Biochemist: The target is a bacterial histidine kinase, with this sequence: MLNAAKLDAGRLELNPTSCSLVDLVAEICDRQREVSTHAEIRLNLPDGPVQVFCDSILIEQVVINLLSNAVKYSGDNPVVEVKIWTEGSRAFCSVRDWGIGIPADEMSKIFERFYRARTATGIAGTGIGLNFAQKIMHLHGGEIQVESYEAAGSLFTFDLPISNVDQAQQAA

The starting minibinder is: QSKEAMLRLFEGDEEAVRRFLEVDRMRQETKRRNPGGRLTPKQMREFQKMFKSVFMDHIRKQEQ

In silico complex, binder last:
């Protein structure tokens, strides 16, 4: 059964563990560079580790979807910036592109399960939509947000809880 | 579109915000003049270049 079908039925269960968000995202960015040699992928990562409590398989699918969209919709000479930071007990990851952006009248639709006409068609790889990504972030107790302006690109940001094991060792 | 949202986007770089808002104003005026209120593909590419220039100049300042 596909994870999307389980998710729609309310039956998708997470298998979360403590994992390094920096390592996960950096590895996915390296793979994207190999596939999209024409793209400039910039990483803005914290110096130290960022341990998060997440289902790394599902979060990988979210990150791949965001990176694939960023490259696809960047036009000529794609530039994509991926940033990781922390605020309190939350870790954040953003994916920014300088492509075609999302018109204001389409912004409310991009996370709907039936929205595939403009952004999902022709995306290499998973076929996983932004609706799936949003639901995965909700299951993790986080959000996924977008800031976008037509012709000025898009910025997608998601957040995850920092792992209590690593946070307790660092903060105590 | 508020100045506050733009300052967050540009991490307090007021010159980048000013340039962004100028390009945004030009984009809105262009859309208003067009039948149907949308950019043509050529206009889209022109505005992408202008917005991208604002962002790339901002990023290069941060790397200095």
């Amino acid at each position: 059964m596909l994870n999307a079908a389980k998710l729609d039925a309310g039956r998708l269960e997470l298998n979360p563990t403590s994992c390094s968000l920096v390592d996960l995202v950096a590895e996915i960015c390296d793979r994207q560079r190999e596939v999209s040699t024409h793209a400039e992928i910039r990483l803005n990562l914290p110096d130290g580790p960022v341990q998060v409590f997440c289902d790394s398989i599902l979060i990988e699918q979210v990150v791949i979807n965001l990176l694939s969209n960023a490259v696809k919709y960047s036009g000529d000479n794609p530039v994509v910036e991926v940033k990781i930071w922390t605020e309190g007990s939350r870790a954040f990851c953003s994916v920014r592109d300088w492509g075609i952006g999302i018109p204001a009248d389409e912004m409310s639709k991009i996370f709907e399960r039936f929205y595939r006409a403009r952004t999902a068609t022709g995306i290499a790889g998973t076929g996983i939509g932004l609706n799936f990504a949003q639901k995965i972030m909700h299951l993790h107790g986080g959000e996924i947000q977008v800031e976008s302006y037509e012709a000025a690109g898009s910025l997608f940001t998601f957040d995850l809880p920092i792992s209590n094991v690593d946070q307790a060792q660092q903060a105590a | 579109q508020s100045k506050e949202a733009m300052l967050r986007l540009f991490e307090g770089d007021e010159e980048a915000v000013r340039r962004f808002l100028e390009v945004d104003r030009m984009r809105q005026e262009t859309k208003r003049r067009n039948p149907g209120g949308r950019l043509t593909p050529k206009q889209m590419r022109e505005f992408q270049k202008m917005f991208k220039s604002v962002f790339m100049d901002h990023i290069r300042k941060q790397e200095q």

The structures are computed rather than measured, and every verdict on binding is a prediction drawn from a modeled interface.

In the first round, how does the binder fare with F20I+Q48Y?

Structural biologist: It scores below the starting design, which stays as the template. F20 in binder helix 2 rests against target Y149 and A152, while Q48 in helix 3 fits against target G99, I100 and A151. The variant has no reliable placement. Losing one aromatic ring or adding another could each spoil the fit.

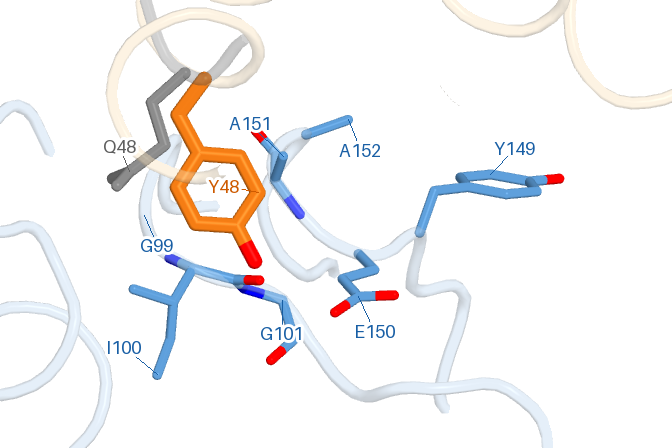
Q48Y overlaid on the earlier pose near target G99, I100 and A151, with the old side chain gray, the new one orange and target residues blue. Dashes in these pictures mark polar contacts in a single prediction; the text follows the consensus of the predictions, so the two can differ.

Biochemist: What about Q48Y+I59Q+E63W?

Structural biologist: The calculation disfavors it, and the binding arrangement is uncertain. In helix 3, binder I59 lies against target W98, and binder E63 forms a salt bridge with target R42. The replacements remove a hydrophobic side chain and a charge. Q48Y recurs, but without a test on its own it cannot take the blame.

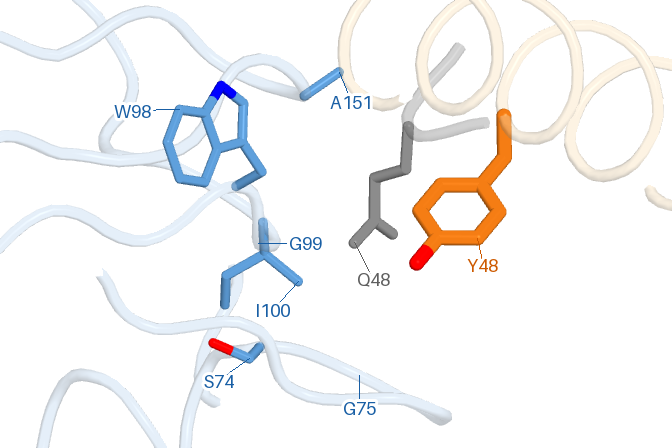
Q48Y with target W98, G99, I100 and A151.

Biochemist: And E63Y alone?

Structural biologist: That is expected to be a weaker binder than the template. Tyrosine cannot form the salt bridge to target R42, and it puts a bulky ring near the binder's end. With no trustworthy pose, it is unclear which matters.

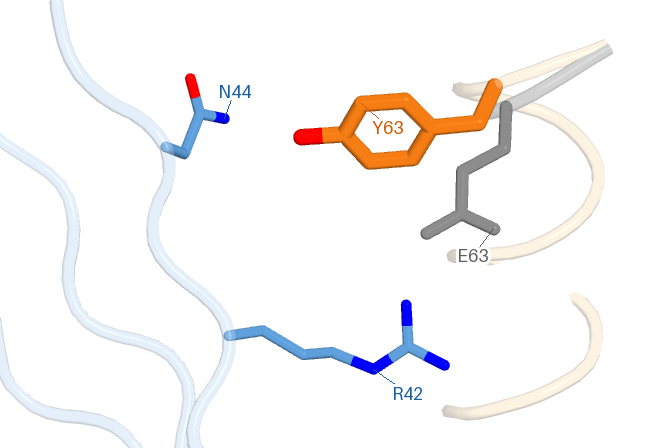
E63Y superimposed on the earlier pose, beside target R42 and N44.

Biochemist: What does R27K do?

Structural biologist: It scores above the template and takes its place. Arginine at this position in binder helix 2 donates a hydrogen bond to the backbone of target E150, and lysine keeps both that bond and the positive charge. Its smaller tip may fit the loop more easily, though the contacts themselves don't explain the gain.

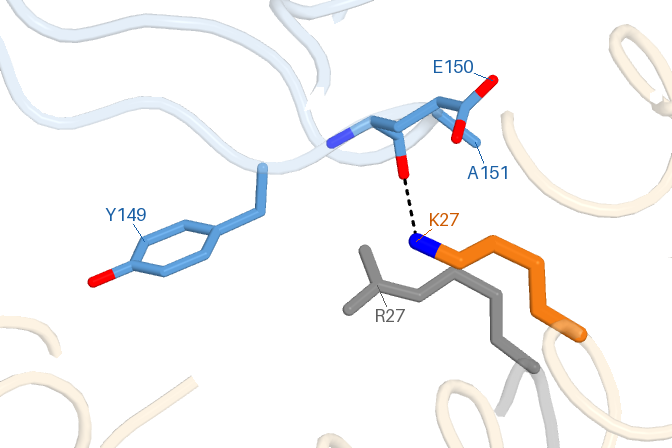
R27K next to target Y149, E150 and A151.

Biochemist: With K27 carried forward, how does M44A fare?

Structural biologist: It scores far below the template. M44, in binder helix 3, reaches target I100, E150 and A151, spanning two loops. Alanine has much less reach, and the variant finds no convincing position on the target. This template seems to depend on the methionine's packing.

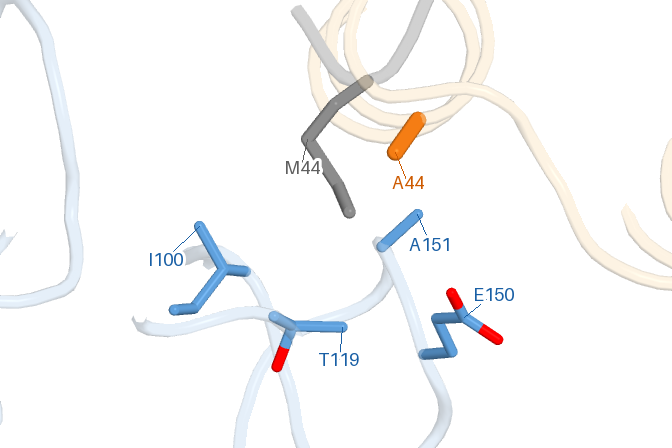
M44A among target I100, T119, E150 and A151.

Biochemist: The next round is K31P.

Structural biologist: The calculation disfavors it. K31 in binder helix 2 pairs with the negative charge of target E150, though it also sits near the positive target R118. Proline makes no lasting contact and tends to distort helices. Binder D24 and F51 gain contacts with target Y149, but binder M6 leaves that ring, K27 loses its hydrogen bond and M44 slips off target I100. The disturbance appears to spread well beyond the salt bridge.

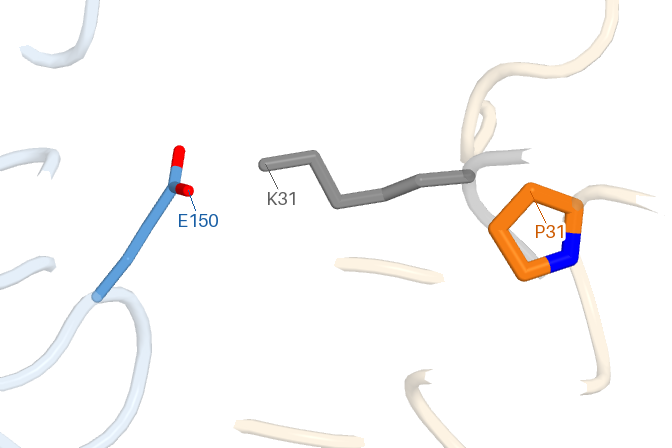
K31P and target E150.

Biochemist: What happens with M44R?

Structural biologist: It is expected to be a much weaker binder, and its placement is unresolved. Arginine is long like methionine, but it brings a charge to where the old side chain met hydrophobic target I100 and A151. Length alone apparently isn't enough here.

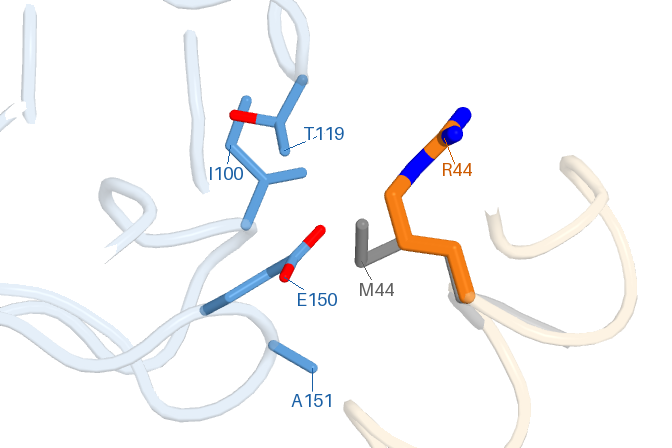
M44R laid over the earlier pose, with target I100, T119, E150 and A151.

Biochemist: And K31P+F51L?

Structural biologist: The pair scores far below the template, with no dependable pose. Besides giving up the salt bridge to target E150, it shrinks F51 in binder helix 3, whose ring covers target A151 and A152. Since K31P alone costs less, leucine probably adds to the damage, perhaps by covering those small residues less well.

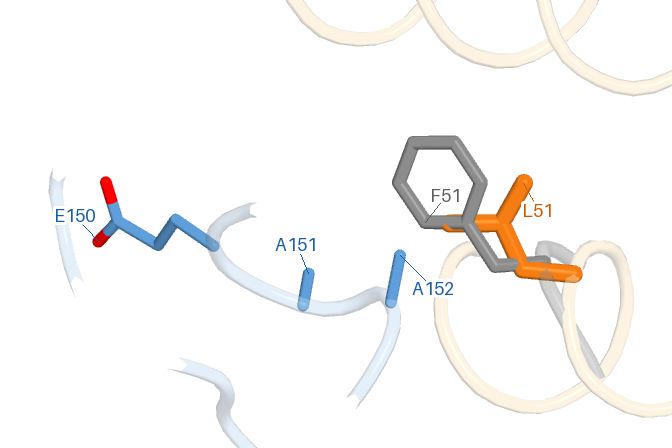
F51L beside target E150, A151 and A152.

Biochemist: How about K27A+F51D+M56Q?

Structural biologist: That is strongly disfavored. Alanine cannot make binder K27's hydrogen bond to the target E150 backbone. Aspartate puts a charge where binder F51 meets the target's alanines, and glutamine is more polar than binder M56, which touches target V79 and W98. Any of these could hurt, and the model gives no credible arrangement to tell them apart.

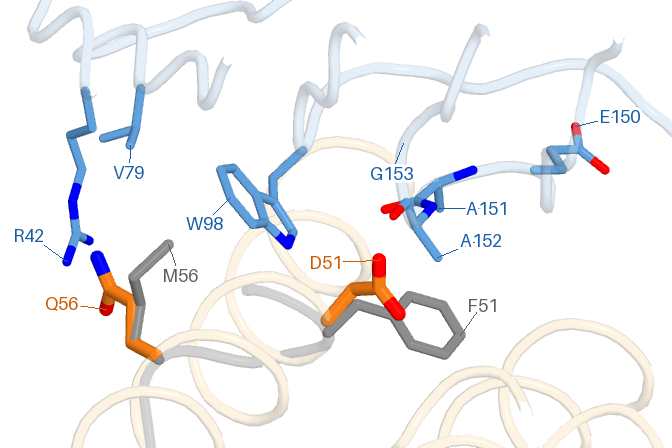
F51D and M56Q overlaid on the earlier pose, near target V79, W98, A151 and A152.

Biochemist: What does E63L give?

Structural biologist: It is expected to be a weaker binder. Leucine loses the salt bridge to target R42 and finds no steady partner. Along binder helix 3, Q48 also parts from target I100, K52 loses its hydrogen bond to the target N77 backbone, and I59 leaves target W98. A hydrophobic residue here may shift how the helix sits.

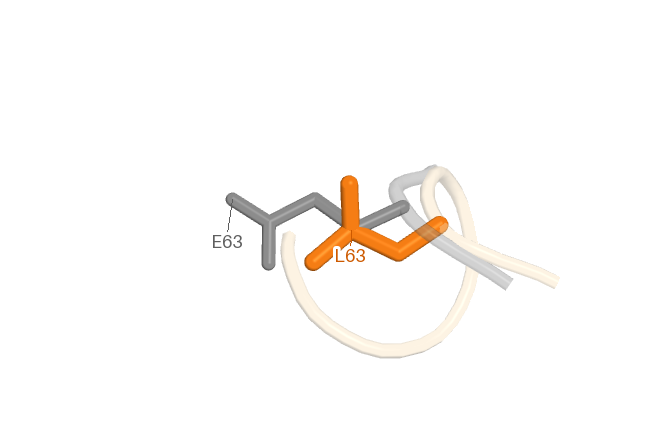
E63L with the old binder laid onto the new pose, and no target residue near enough to draw.

Biochemist: And E63D?

Structural biologist: It scores about level with the template, which keeps E63. Aspartate retains the negative charge but is shorter, and it has no persistent contact with target R42. So the salt bridge looks dispensable, and its loss probably doesn't account for the tyrosine and leucine results.

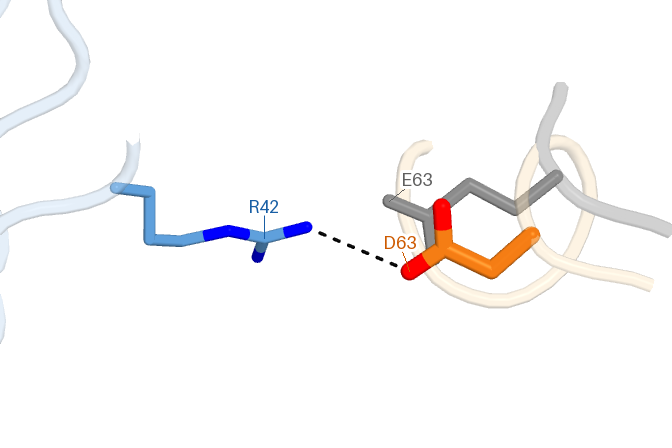
E63D with target R42.

Biochemist: Then what about E63M?

Structural biologist: This one scores below the template. Methionine also stays clear of the target. Binder M44 loses target I100 and binder Q48 loses target G99, although binder R38 moves away from the like charge of target R118. Position 63 seems to suit polar side chains better than bulky hydrophobic ones.

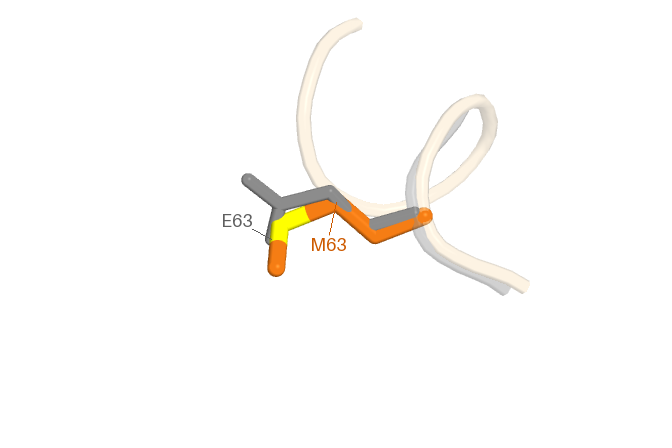
E63M with the old binder superimposed on the new pose, where no target residue is within drawing range.

Biochemist: How does V17I+K49R fare?

Structural biologist: It is expected to be a much stronger binder, and it becomes the template. Neither binder position, 17 in helix 2 or 49 in helix 3, steadily touches the target before or after. The new contacts come from helix 1: S2 hydrogen-bonds to the target S148 backbone, K3 leans on target Y149, and L9 meets target R96. Meanwhile binder F20 loses target A152. The replacements may help seat helix 1 indirectly, but neither can be credited alone.

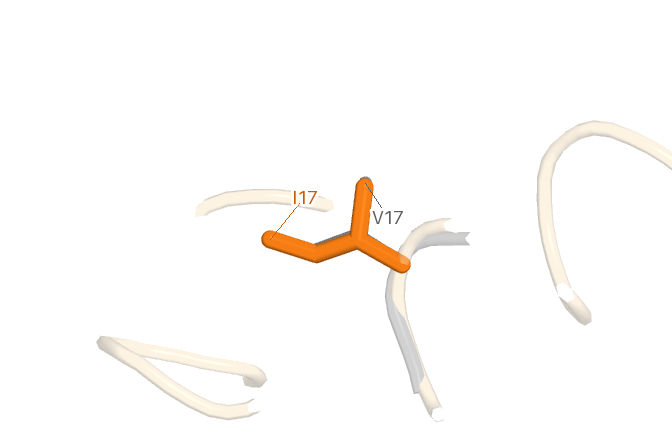
V17I with the old binder placed on the new pose, and no target residue close enough to show.

Biochemist: On that template, what does L9E+M44A+E63S do?

Structural biologist: The calculation favors it, so all three carry forward. Binder L9 lies against target R96 and W98, whereas glutamate forms a salt bridge with that arginine. Binder A44 keeps target I100 but gives up the methionine's contacts with target T119, E150 and A151. Binder S63 drops the bridge to target R42 while staying small and polar. M44A is very costly alone on an earlier template, so its effect evidently depends on context. The new charge pair and a better seated helix 1 may compensate, though nothing isolates their shares.

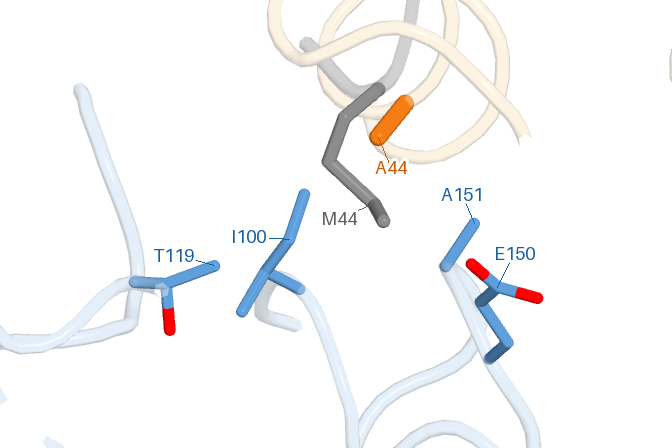
M44A with target I100, T119, E150 and A151 around it.

Biochemist: What about K3S+K27M+M56L?

Structural biologist: It scores far below the template. Binder S3 still touches target Y149. Binder M27 lies against that ring too, but cannot donate lysine's hydrogen bond to the target E150 backbone. Binder L56 keeps target V79 and loses W98, and binder S2 loses its bond to target S148. The missing backbone bonds and reduced tryptophan coverage are plausible causes.

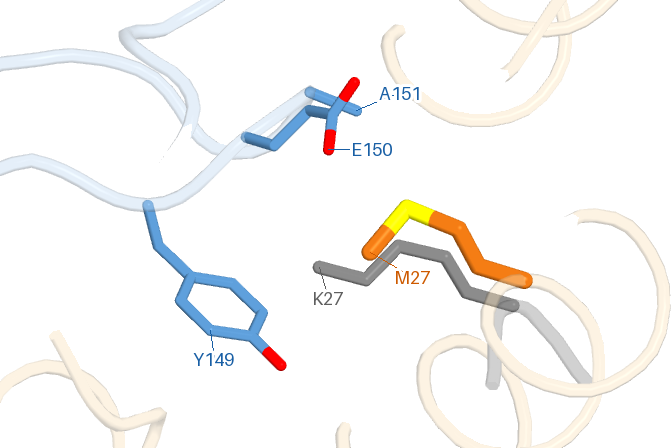
K27M alongside target Y149, E150 and A151.

Biochemist: And K3T+L39I+F55M?

Structural biologist: It is expected to be a much weaker binder. Each new side chain keeps the old partner: binder T3 with target Y149, I39 in the binder's loop with target E150, and binder M55 with target W98. However, binder S2 lets go of target S148 and Y149, and binder M6 trades target S148 for A152. Binder E9 lies against target R96 but nears the like charge of target E81. Helix 1 seems to shift, and methionine may match the flat tryptophan less well than phenylalanine does.

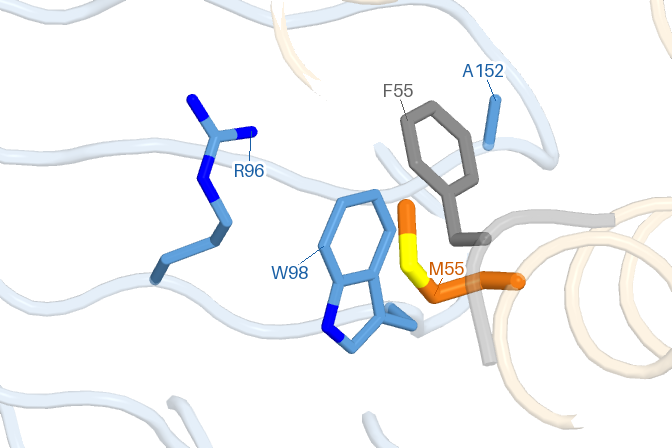
F55M near target R96, W98 and A152.

Biochemist: How does K3I+A5L+M56A come out?

Structural biologist: The calculation strongly disfavors it. Binder I3 stays on target Y149 and binder L5 on target E147, but A56 is too short to reach target V79 or W98. Binder M6 loses target S148. New contacts from binder M6 and F20 to target A152, and from binder E9 to target R96, don't make up the difference. The gap at 56 is a likely contributor, though the helix 1 replacements may matter too.

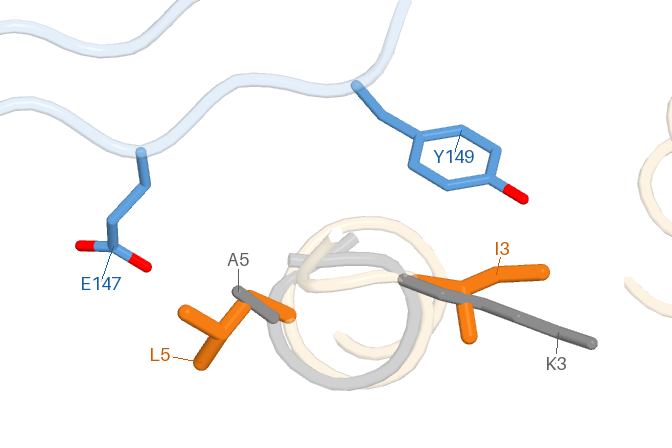
A5L and K3I with target E147 and Y149.

Biochemist: So which design is best overall?

Structural biologist: The one carrying L9E+V17I+R27K+M44A+K49R+E63S. It has a confidently modeled interface and is expected to be a much stronger binder than the start. Its sequence is: QSKEAMLREFEGDEEAIRRFLEVDRMKQETKRRNPGGRLTPKQAREFQRMFKSVFMDHIRKQSQ

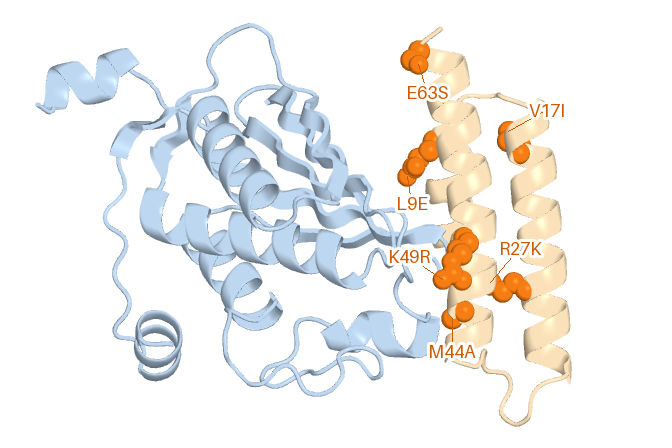
The whole final complex, with the target pale blue, the binder pale orange and side chains that differ from the start as orange spheres.

Biochemist: What does this target want from a binder?

Structural biologist: The predictions favor hydrophobic cover for target W98 and its surroundings, supplied by binder F55, M56 and I59, with F51 over target A151 and A152. Target Y149 is the other hub, enclosed by binder S2, K3, M6 and F20 and hydrogen-bonded by binder D24 and Q28.

They also favor donors for the target's exposed backbone: binder S2 to S148, K27 to E150, Q48 to W98 and K52 to N77. Complementary charges surround these, with binder E9 meeting target R96, K31 meeting E150, R38 meeting D105 and, in the final model, R49 meeting D76. Binder position 63 needs no salt bridge and does best with an acidic or small polar residue.

The calculations argue against proline at binder position 31, arginine at 44 and bulky hydrophobic residues at 63. Alanine at 44 is tolerated only alongside other changes. Designs that replace binder K3, Q48, F51, F55 or M56 all score lower, but those replacements always come in combinations, so their individual costs remain uncertain.